Student: What surface does this minibinder cover? The target is a nucleotidyltransferase domain-containing protein from a candidate division NC10 bacterium.

Target sequence: MIPVPSISPEIFRSFGIRLAYLFGSRAAGRPAEQSDADVAILLCEPHSLDDLCRAVADLESVVGRTLGCAAHVIPLNGASALLRFEAIRHGRVLFAADGAERIQFEVRTLREYEEFRRRQDLYYRAMLTRLVGVAP

Starting binder: MSFEEEYKEFQKDLIMLIISQQSDKFYQRYLVRKMKKRVKKNPEIRKLYKEFIKVAKEVMEEFGIPESELFEELEEEISEEE

In silico complex, binder last:
Amino acid sequence: MIPVPSISPEIFRSFGIRLAYLFGSRAAGRPAEQSDADVAILLCEPHSLDDLCRAVADLESVVGRTLGCAAHVIPLNGASALLRFEAIRHGRVLFAADGAERIQFEVRTLREYEEFRRRQDLYYRAMLTRLVGVAP
Amino acid sequence: MSFEEEYKEFQKDLIMLIISQQSDKFYQRYLVRKMKKRVKKNPEIRKLYKEFIKVAKEVMEEFGIPESELFEELEEEISEEE
């Protein structure tokens, strides 16, 4: 398991972030400093779209400087169960302002994801089958 | 990363783009950004990526899934639009 990046909790707090997860290739245990760093965040409510966009941009800059690689920050506020599950599935927590809040968020996400998954698996499987058929 | 690993990551991101919801615009931009980066990295396999896009359009039409603005953006990048 690759260690989570060291980012000061005060940075997350200063943006009003409640939760932050590492996801994507780094969370899945893929090695390499050149791999993009993918971070999902949950911003406190209420928030403006401007605040959300600013937090996204500023964190991308901080993470990119800290790790020396491209960084992508994705907000979870209003996100589908699919995206929320992608963020939590590997358990790579960068920051949680409140442990009980984190657990509640994850439980709700898992419940809602099971409902979403049943509806979308048909599309996913059909698409994958056809794309594999085109590949060399 | 091997040639096979590269196009499999593109396939996965393309599928996720298509099945993602409109409420996930940041995620859609993230996926498109990743796919565009792969196109720039390996221009030799652009023809294969074009075929993936063609198949994706066929599946979206079959299931009645509308093309998003971000999917159109990806399509333009692969075509080397002006």
């Amino acid at each position: 398991m690759i260690p989570v990046p060291s980012i000061s909790p005060e940075i997350f707090r200063s943006f009003g972030i409640r939760l932050a997860y590492l996801f994507g290739s780094r969370a899945a245990g893929r090695p390499a400093e050149q791999s993009d760093a993918d971070v999902a965040i949950l911003l406190c409510e209420p928030h403006s779209l401007d605040d959300l966009c600013r937090a996204v941009a500023d964190l991308e800059s901080v993470v990119g400087r800290t790790l020396g690689c491209a960084a992508h920050v994705i907000p979870l506020n209003g996100a589908s169960a699919l995206l929320r599950f992608e963020a939590i599935r590997h358990g790579r927590v960068l920051f949680a302002a409140d442990g009980a809040e984190r657990i509640q968020f994850e439980v709700r996400t898992l419940r809602e994801y099971e409902e979403f998954r049943r509806r979308q698996d048909l599309y996913y499987r059909a698409m994958l089958t056809r794309l594999v058929g085109v590949a060399p | 990363m091997s040639f096979e690993e590269e196009y499999k990551e593109f396939q996965k991101d393309l599928i996720m783009l298509i099945i993602s919801q409109q409420s996930d615009k940041f995620y859609q931009r993230y996926l498109v950004r990743k796919m565009k980066k792969r196109v720039k990295k390996n221009p030799e396999i652009r023809k294969l990526y074009k075929e993936f896009i063609k198949v994706a359009k066929e599946v979206m039409e079959e299931f009645g899934i509308p093309e998003s603005e971000l999917f159109e953006e990806l399509e333009e990048e692969i075509s080397e639009e002006e």

Tutor: A largely hydrophobic one, with charged edges. The binder's first and third helices lie against the target's helical stretch around Tyr123, Met127 and Leu131, while its second helix reaches target Pro75, His72 and Asp38. All structures and outcomes here are computed, not measured.

Student: What happens with the binder mutations I19L, F63M and E72K?

Tutor: The variant scores level with the start, which remains the current lead. Binder residue 19 shifts from target Leu82 to Gln120 and Tyr123, and residue 63 keeps target Tyr123 but loses Ala126. Residue 72 makes no lasting contact either way. Gains and losses may cancel.

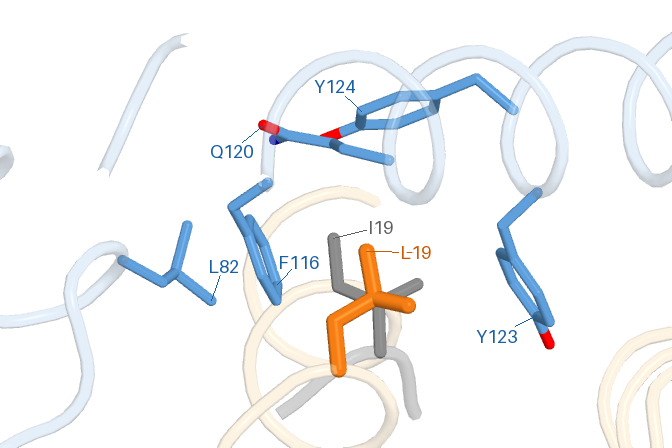
I19L near target Leu82, Gln120 and Tyr123, with the old side chain gray, the new one orange and target residues blue. Only one of the repeated predictions is pictured each time, with dashes for its possible hydrogen bonds; the text counts only contacts that most of the models share.

Student: And Y7F with S20V?

Tutor: Predicted affinity decreases. In the first helix, Tyr7 rests on target Ala135 and Pro136, and Ser20 grazes target Leu82. Both mutations remove a hydroxyl, but the variant has no reliable placement, so the cause is unclear.

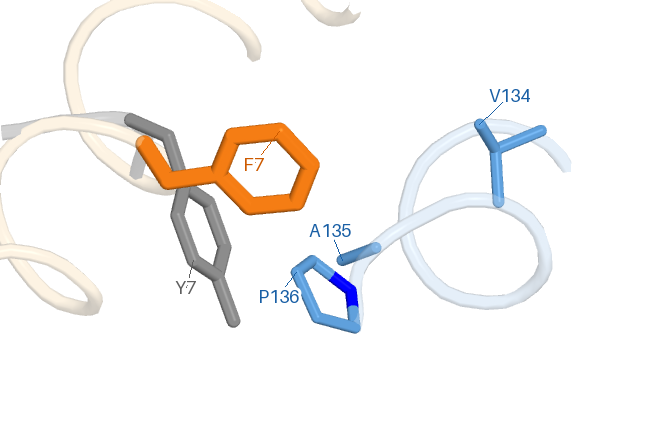
Y7F laid onto the earlier design's pose, beside target Val134, Ala135 and Pro136.

Student: What about I15W and F26V?

Tutor: The pair is predicted to be damaging, and its position on the target is uncertain. Binder Ile15 nestles among target Tyr124, Met127, Leu128 and Leu131, where tryptophan may be too bulky. Valine may also fall short of target Leu52 and Pro75, which Phe26 covers.

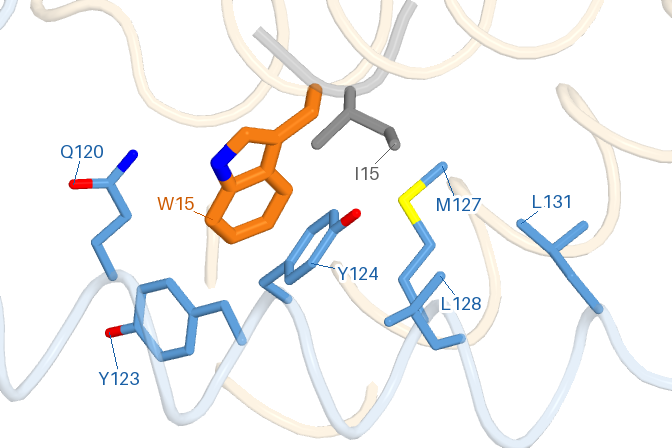
I15W among target Tyr124, Met127, Leu128 and Leu131.

Student: How do S23T and K37I fare?

Tutor: They score below the current lead, with no dependable pose. The binder's loop residue Ser23 only brushes target Gly78 and Ser80. Lys37 forms a salt bridge with target Asp36 that isoleucine cannot make, a plausible cost.

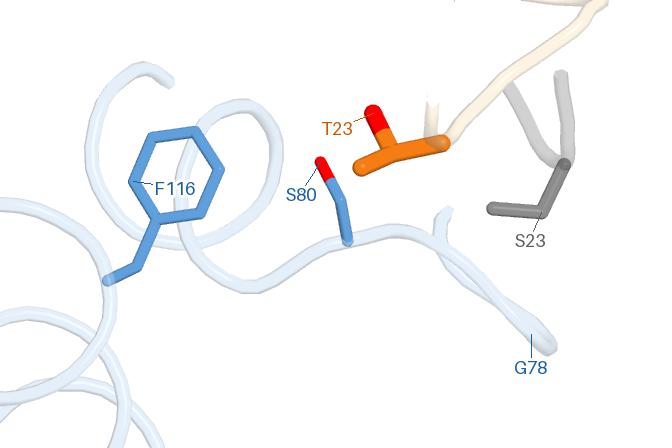
S23T laid onto the earlier design's pose, near target Gly78, Ser80 and Phe116.

Student: Suppose the mutations are F3Y and F26I.

Tutor: The modelled interface deteriorates. Binder Phe3 lies on target Pro136, and Phe26 on target Leu52 and Pro75. One gains a hydroxyl and the other loses its ring, but the docking is too uncertain to blame either.

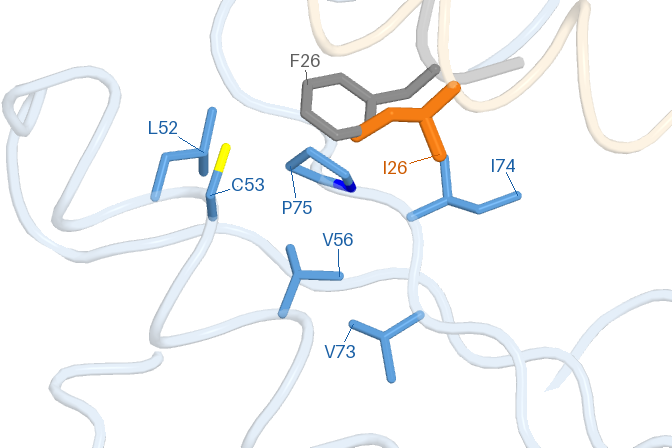
F26I near target Leu52, Ile74 and Pro75.

Student: What do L14R, D24L and F52L do?

Tutor: Predicted affinity falls, and no convincing pose emerges. Binder Leu14 hardly meets target Leu131, while Phe52 leans on it and on Val134. Binder Asp24 hydrogen-bonds to target Ser80, including its backbone. Leucine's side chain cannot do that, which may contribute.

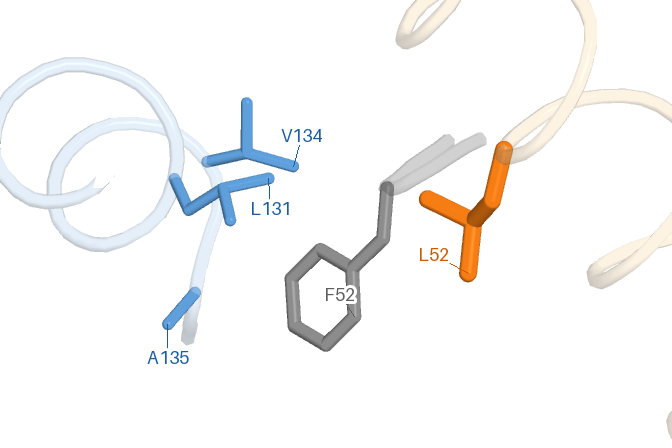
F52L laid onto the earlier design's pose, beside target Leu131, Val134 and Ala135.

Student: How about Q28A and K40R?

Tutor: The modelled interface improves, and this variant becomes the current lead. Neither second-helix position holds a contact before or after. A salt bridge appears between binder Lys12 and target Glu86, so the effect may be indirect.

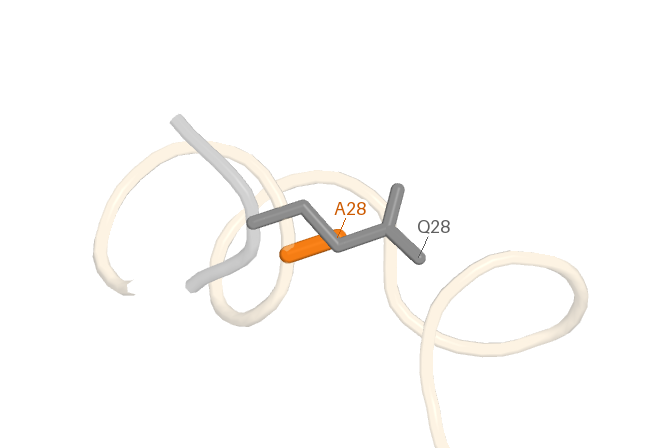
Q28A, with no target residue close enough to be drawn.

Student: What comes of I19V with F63L?

Tutor: The variant scores far below the current lead. Binder Ile19 now touches target Leu82, Gln120 and Tyr123, and Phe63 touches target Leu122 and Tyr123. Shrinking both may leave Tyr123 poorly enclosed, though there is no trustworthy pose to confirm it.

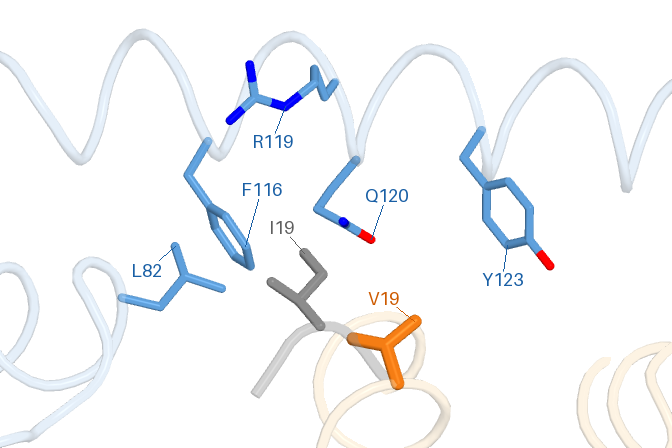
I19V near target Leu82, Gln120 and Tyr123.

Student: And F52A with E62Y?

Tutor: Predicted affinity decreases, and the placement is doubtful. In the third helix, alanine gives up the ring that covers target Leu131, and tyrosine gives up the charge that pairs with target Arg130. Either could matter.

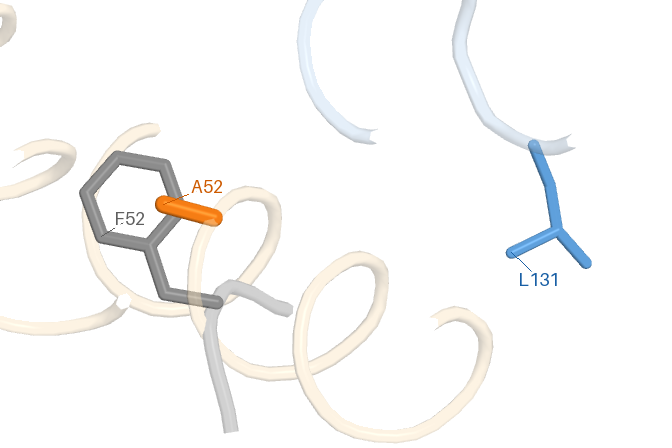
F52A beside target Leu131.

Student: What if I19L is paired with F26I?

Tutor: That is predicted to be advantageous, and both enter the current lead. Leu19 keeps target Gln120 and Tyr123 while trading Leu82 for Arg119, and residue 26 moves from target Pro75 to Ile74. Binder Gln11 also gains target Tyr124. Each mutation appears earlier without a gain, so context seems to matter.

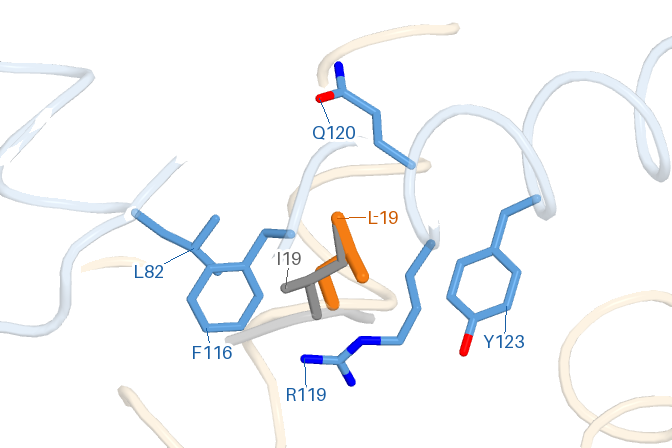
I19L near target Arg119, Gln120 and Tyr123.

Student: Where do M16K, I26F and E67P lead?

Tutor: Predicted affinity increases, and all three carry forward. Lys16 keeps methionine's contact with target Leu82, loses Tyr113 and adds a salt bridge to Glu86, a natural fit for a long chain with a charged tip. The restored Phe26 spreads over target Leu49, Cys53 and Pro75, while loop residue 67 stays off the interface. Binder Lys12 also no longer sits near the like-charged target Arg89. The credit cannot be divided.

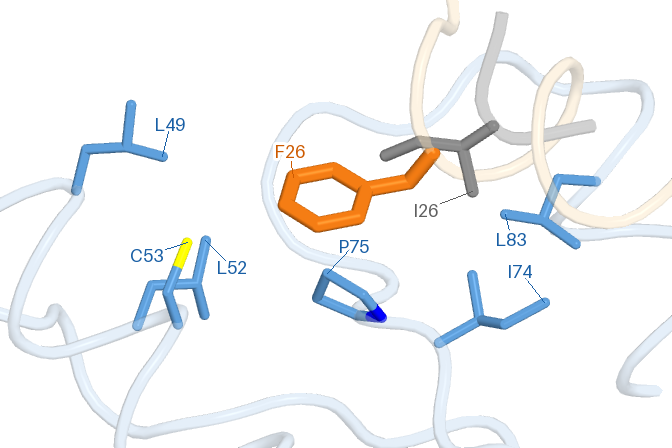
I26F among target Leu49, Cys53, Ile74 and Pro75.

Student: What about E9A and D24S?

Tutor: This variant scores below the current lead. Ala9 loses the salt bridge to target Arg30. Ser24 loses aspartate's hydrogen bonds to target Ser80 and merely skims Leu83, suggesting that serine is too short to stand in.

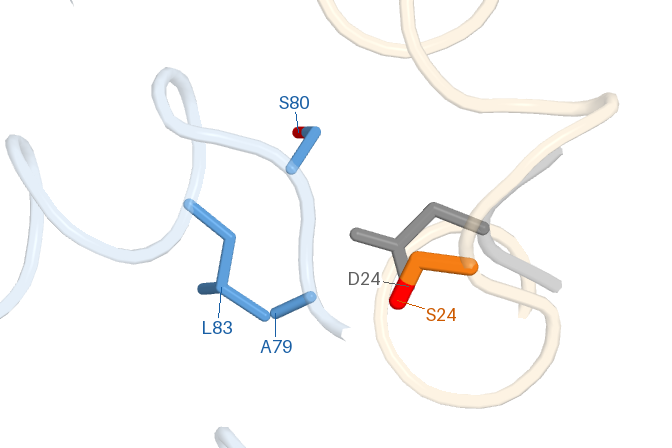
D24S near target Ala79, Ser80 and Leu83.

Student: How do L19M, Y27F and F63L turn out?

Tutor: The modelled interface deteriorates sharply. Met19 adds target Phe116 and Phe27 adds target Glu86, but Leu63 loses target Leu122. Elsewhere, binder Arg33 gains a salt bridge to target Asp38 while Tyr30 loses its hydrogen bond to it. Binder Glu9 and Phe26 lose target Arg30 and Leu49, respectively. F63L occurs in both large drops, making it a suspect, though it is never tested alone.

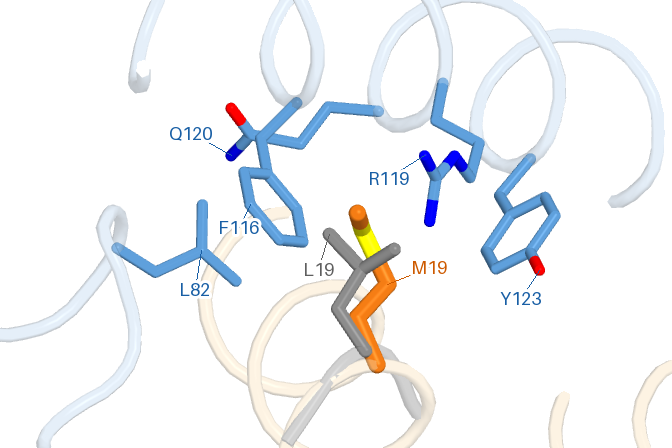
L19M near target Leu82, Phe116, Arg119 and Tyr123.

Student: What happens with S20V, V55L and A56Q?

Tutor: The variant scores above the current lead and replaces it. Where serine only grazes target Leu82, Val20 settles against Ser80, Leu82 and Phe116, a mostly nonpolar patch. Leu55 keeps target Arg130 and Leu131 but releases Met127. Residue 56 exchanges its contact with Met127 for a hydrogen bond to target Tyr123. These gains seem to outweigh the losses, including Leu19's contact with target Leu82. The earlier drop with S20V may therefore reflect Y7F or the different background.

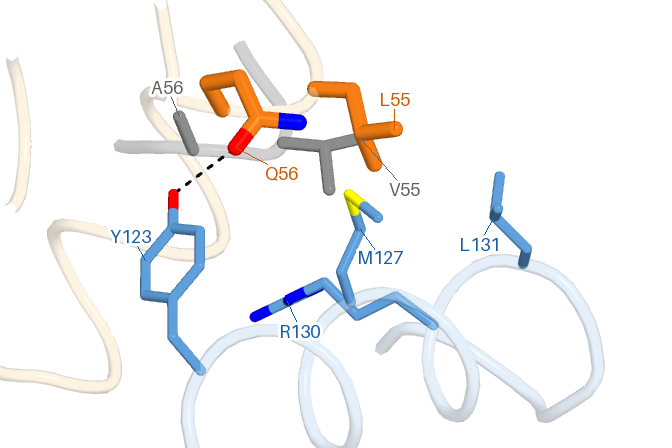
V55L and A56Q beside target Tyr123, Met127, Arg130 and Leu131.

Student: And F3L with F63M?

Tutor: Predicted affinity rises, and both are kept. Residue 3 is off the interface before and after. Met63 touches target Leu122, Tyr123 and Ala126 just as phenylalanine does, and nearby binder Ile65 gains Tyr123. Methionine's flexibility may help here, although an earlier variant containing it is neutral.

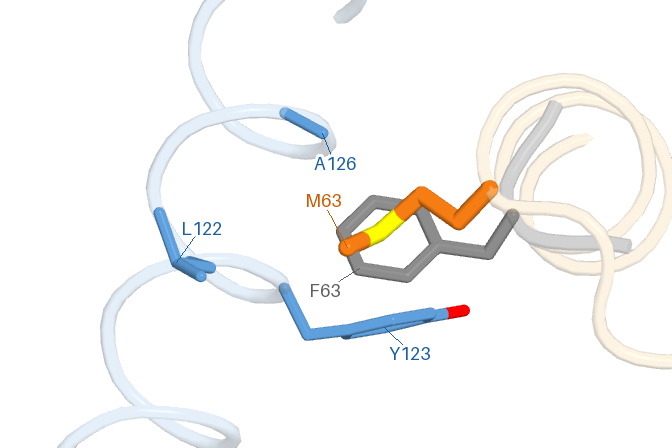
F63M against target Leu122, Tyr123 and Ala126.

Student: What do M1Q and L55F do?

Tutor: They are predicted to be tolerated, without a gain, so the current lead stands. Residue 1 stays clear of the target. Phe55 adds target Met127 to Arg130 and Leu131, but binder Phe52 loses Met127, so the contact seems simply to change hands.

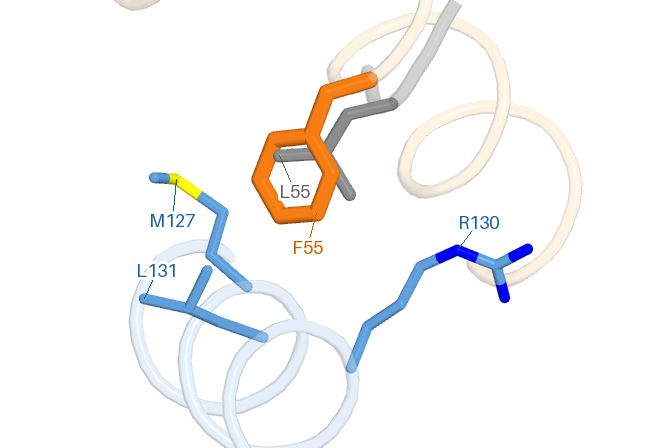
L55F against target Met127, Arg130 and Leu131.

Student: Which design is best overall?

Tutor: The variant that adds F3L and F63M. It scores far above the start, with a confidently modelled interface, and also carries M16K, I19L, S20V, Q28A, K40R, V55L, A56Q and E67P.

Final binder: MSLEEEYKEFQKDLIKLILVQQSDKFYARYLVRKMKKRVRKNPEIRKLYKEFIKLQKEVMEEMGIPPSELFEELEEEISEEE

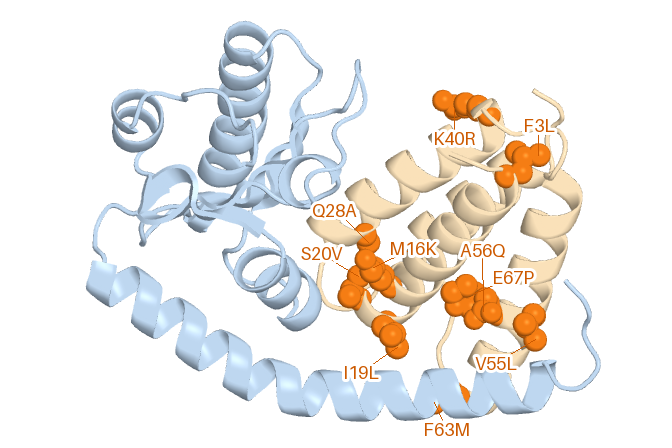
The final complex, with the target pale blue, the binder pale orange and side chains that differ from the start as orange spheres.

Student: So what does this target want from a binder?

Tutor: The predictions favor hydrophobic side chains along the target helix bearing Tyr123 and Met127: binder Ile15, Leu19, Phe52, Leu55, Val59, Met63 and Ile65, with Gln56 supplying a hydrogen bond. Binder Val20 and Tyr27 cover target Leu82, and Phe26 suits the patch around target Pro75, although isoleucine can serve there.

They also favor matched polar partners: binder Lys16 with target Glu86, Asp24 with Ser80, Tyr30 with Asp38, Arg33 with His72, Lys37 with Asp36, and Glu58 and Glu62 with Arg130.

They disfavor variants with leucine at binder position 63, tryptophan at 15, valine or methionine at 19, a smaller residue at 52, or the loss of Asp24, Lys37 or Glu62. Since mutations always come in groups, each of these warnings is an inference.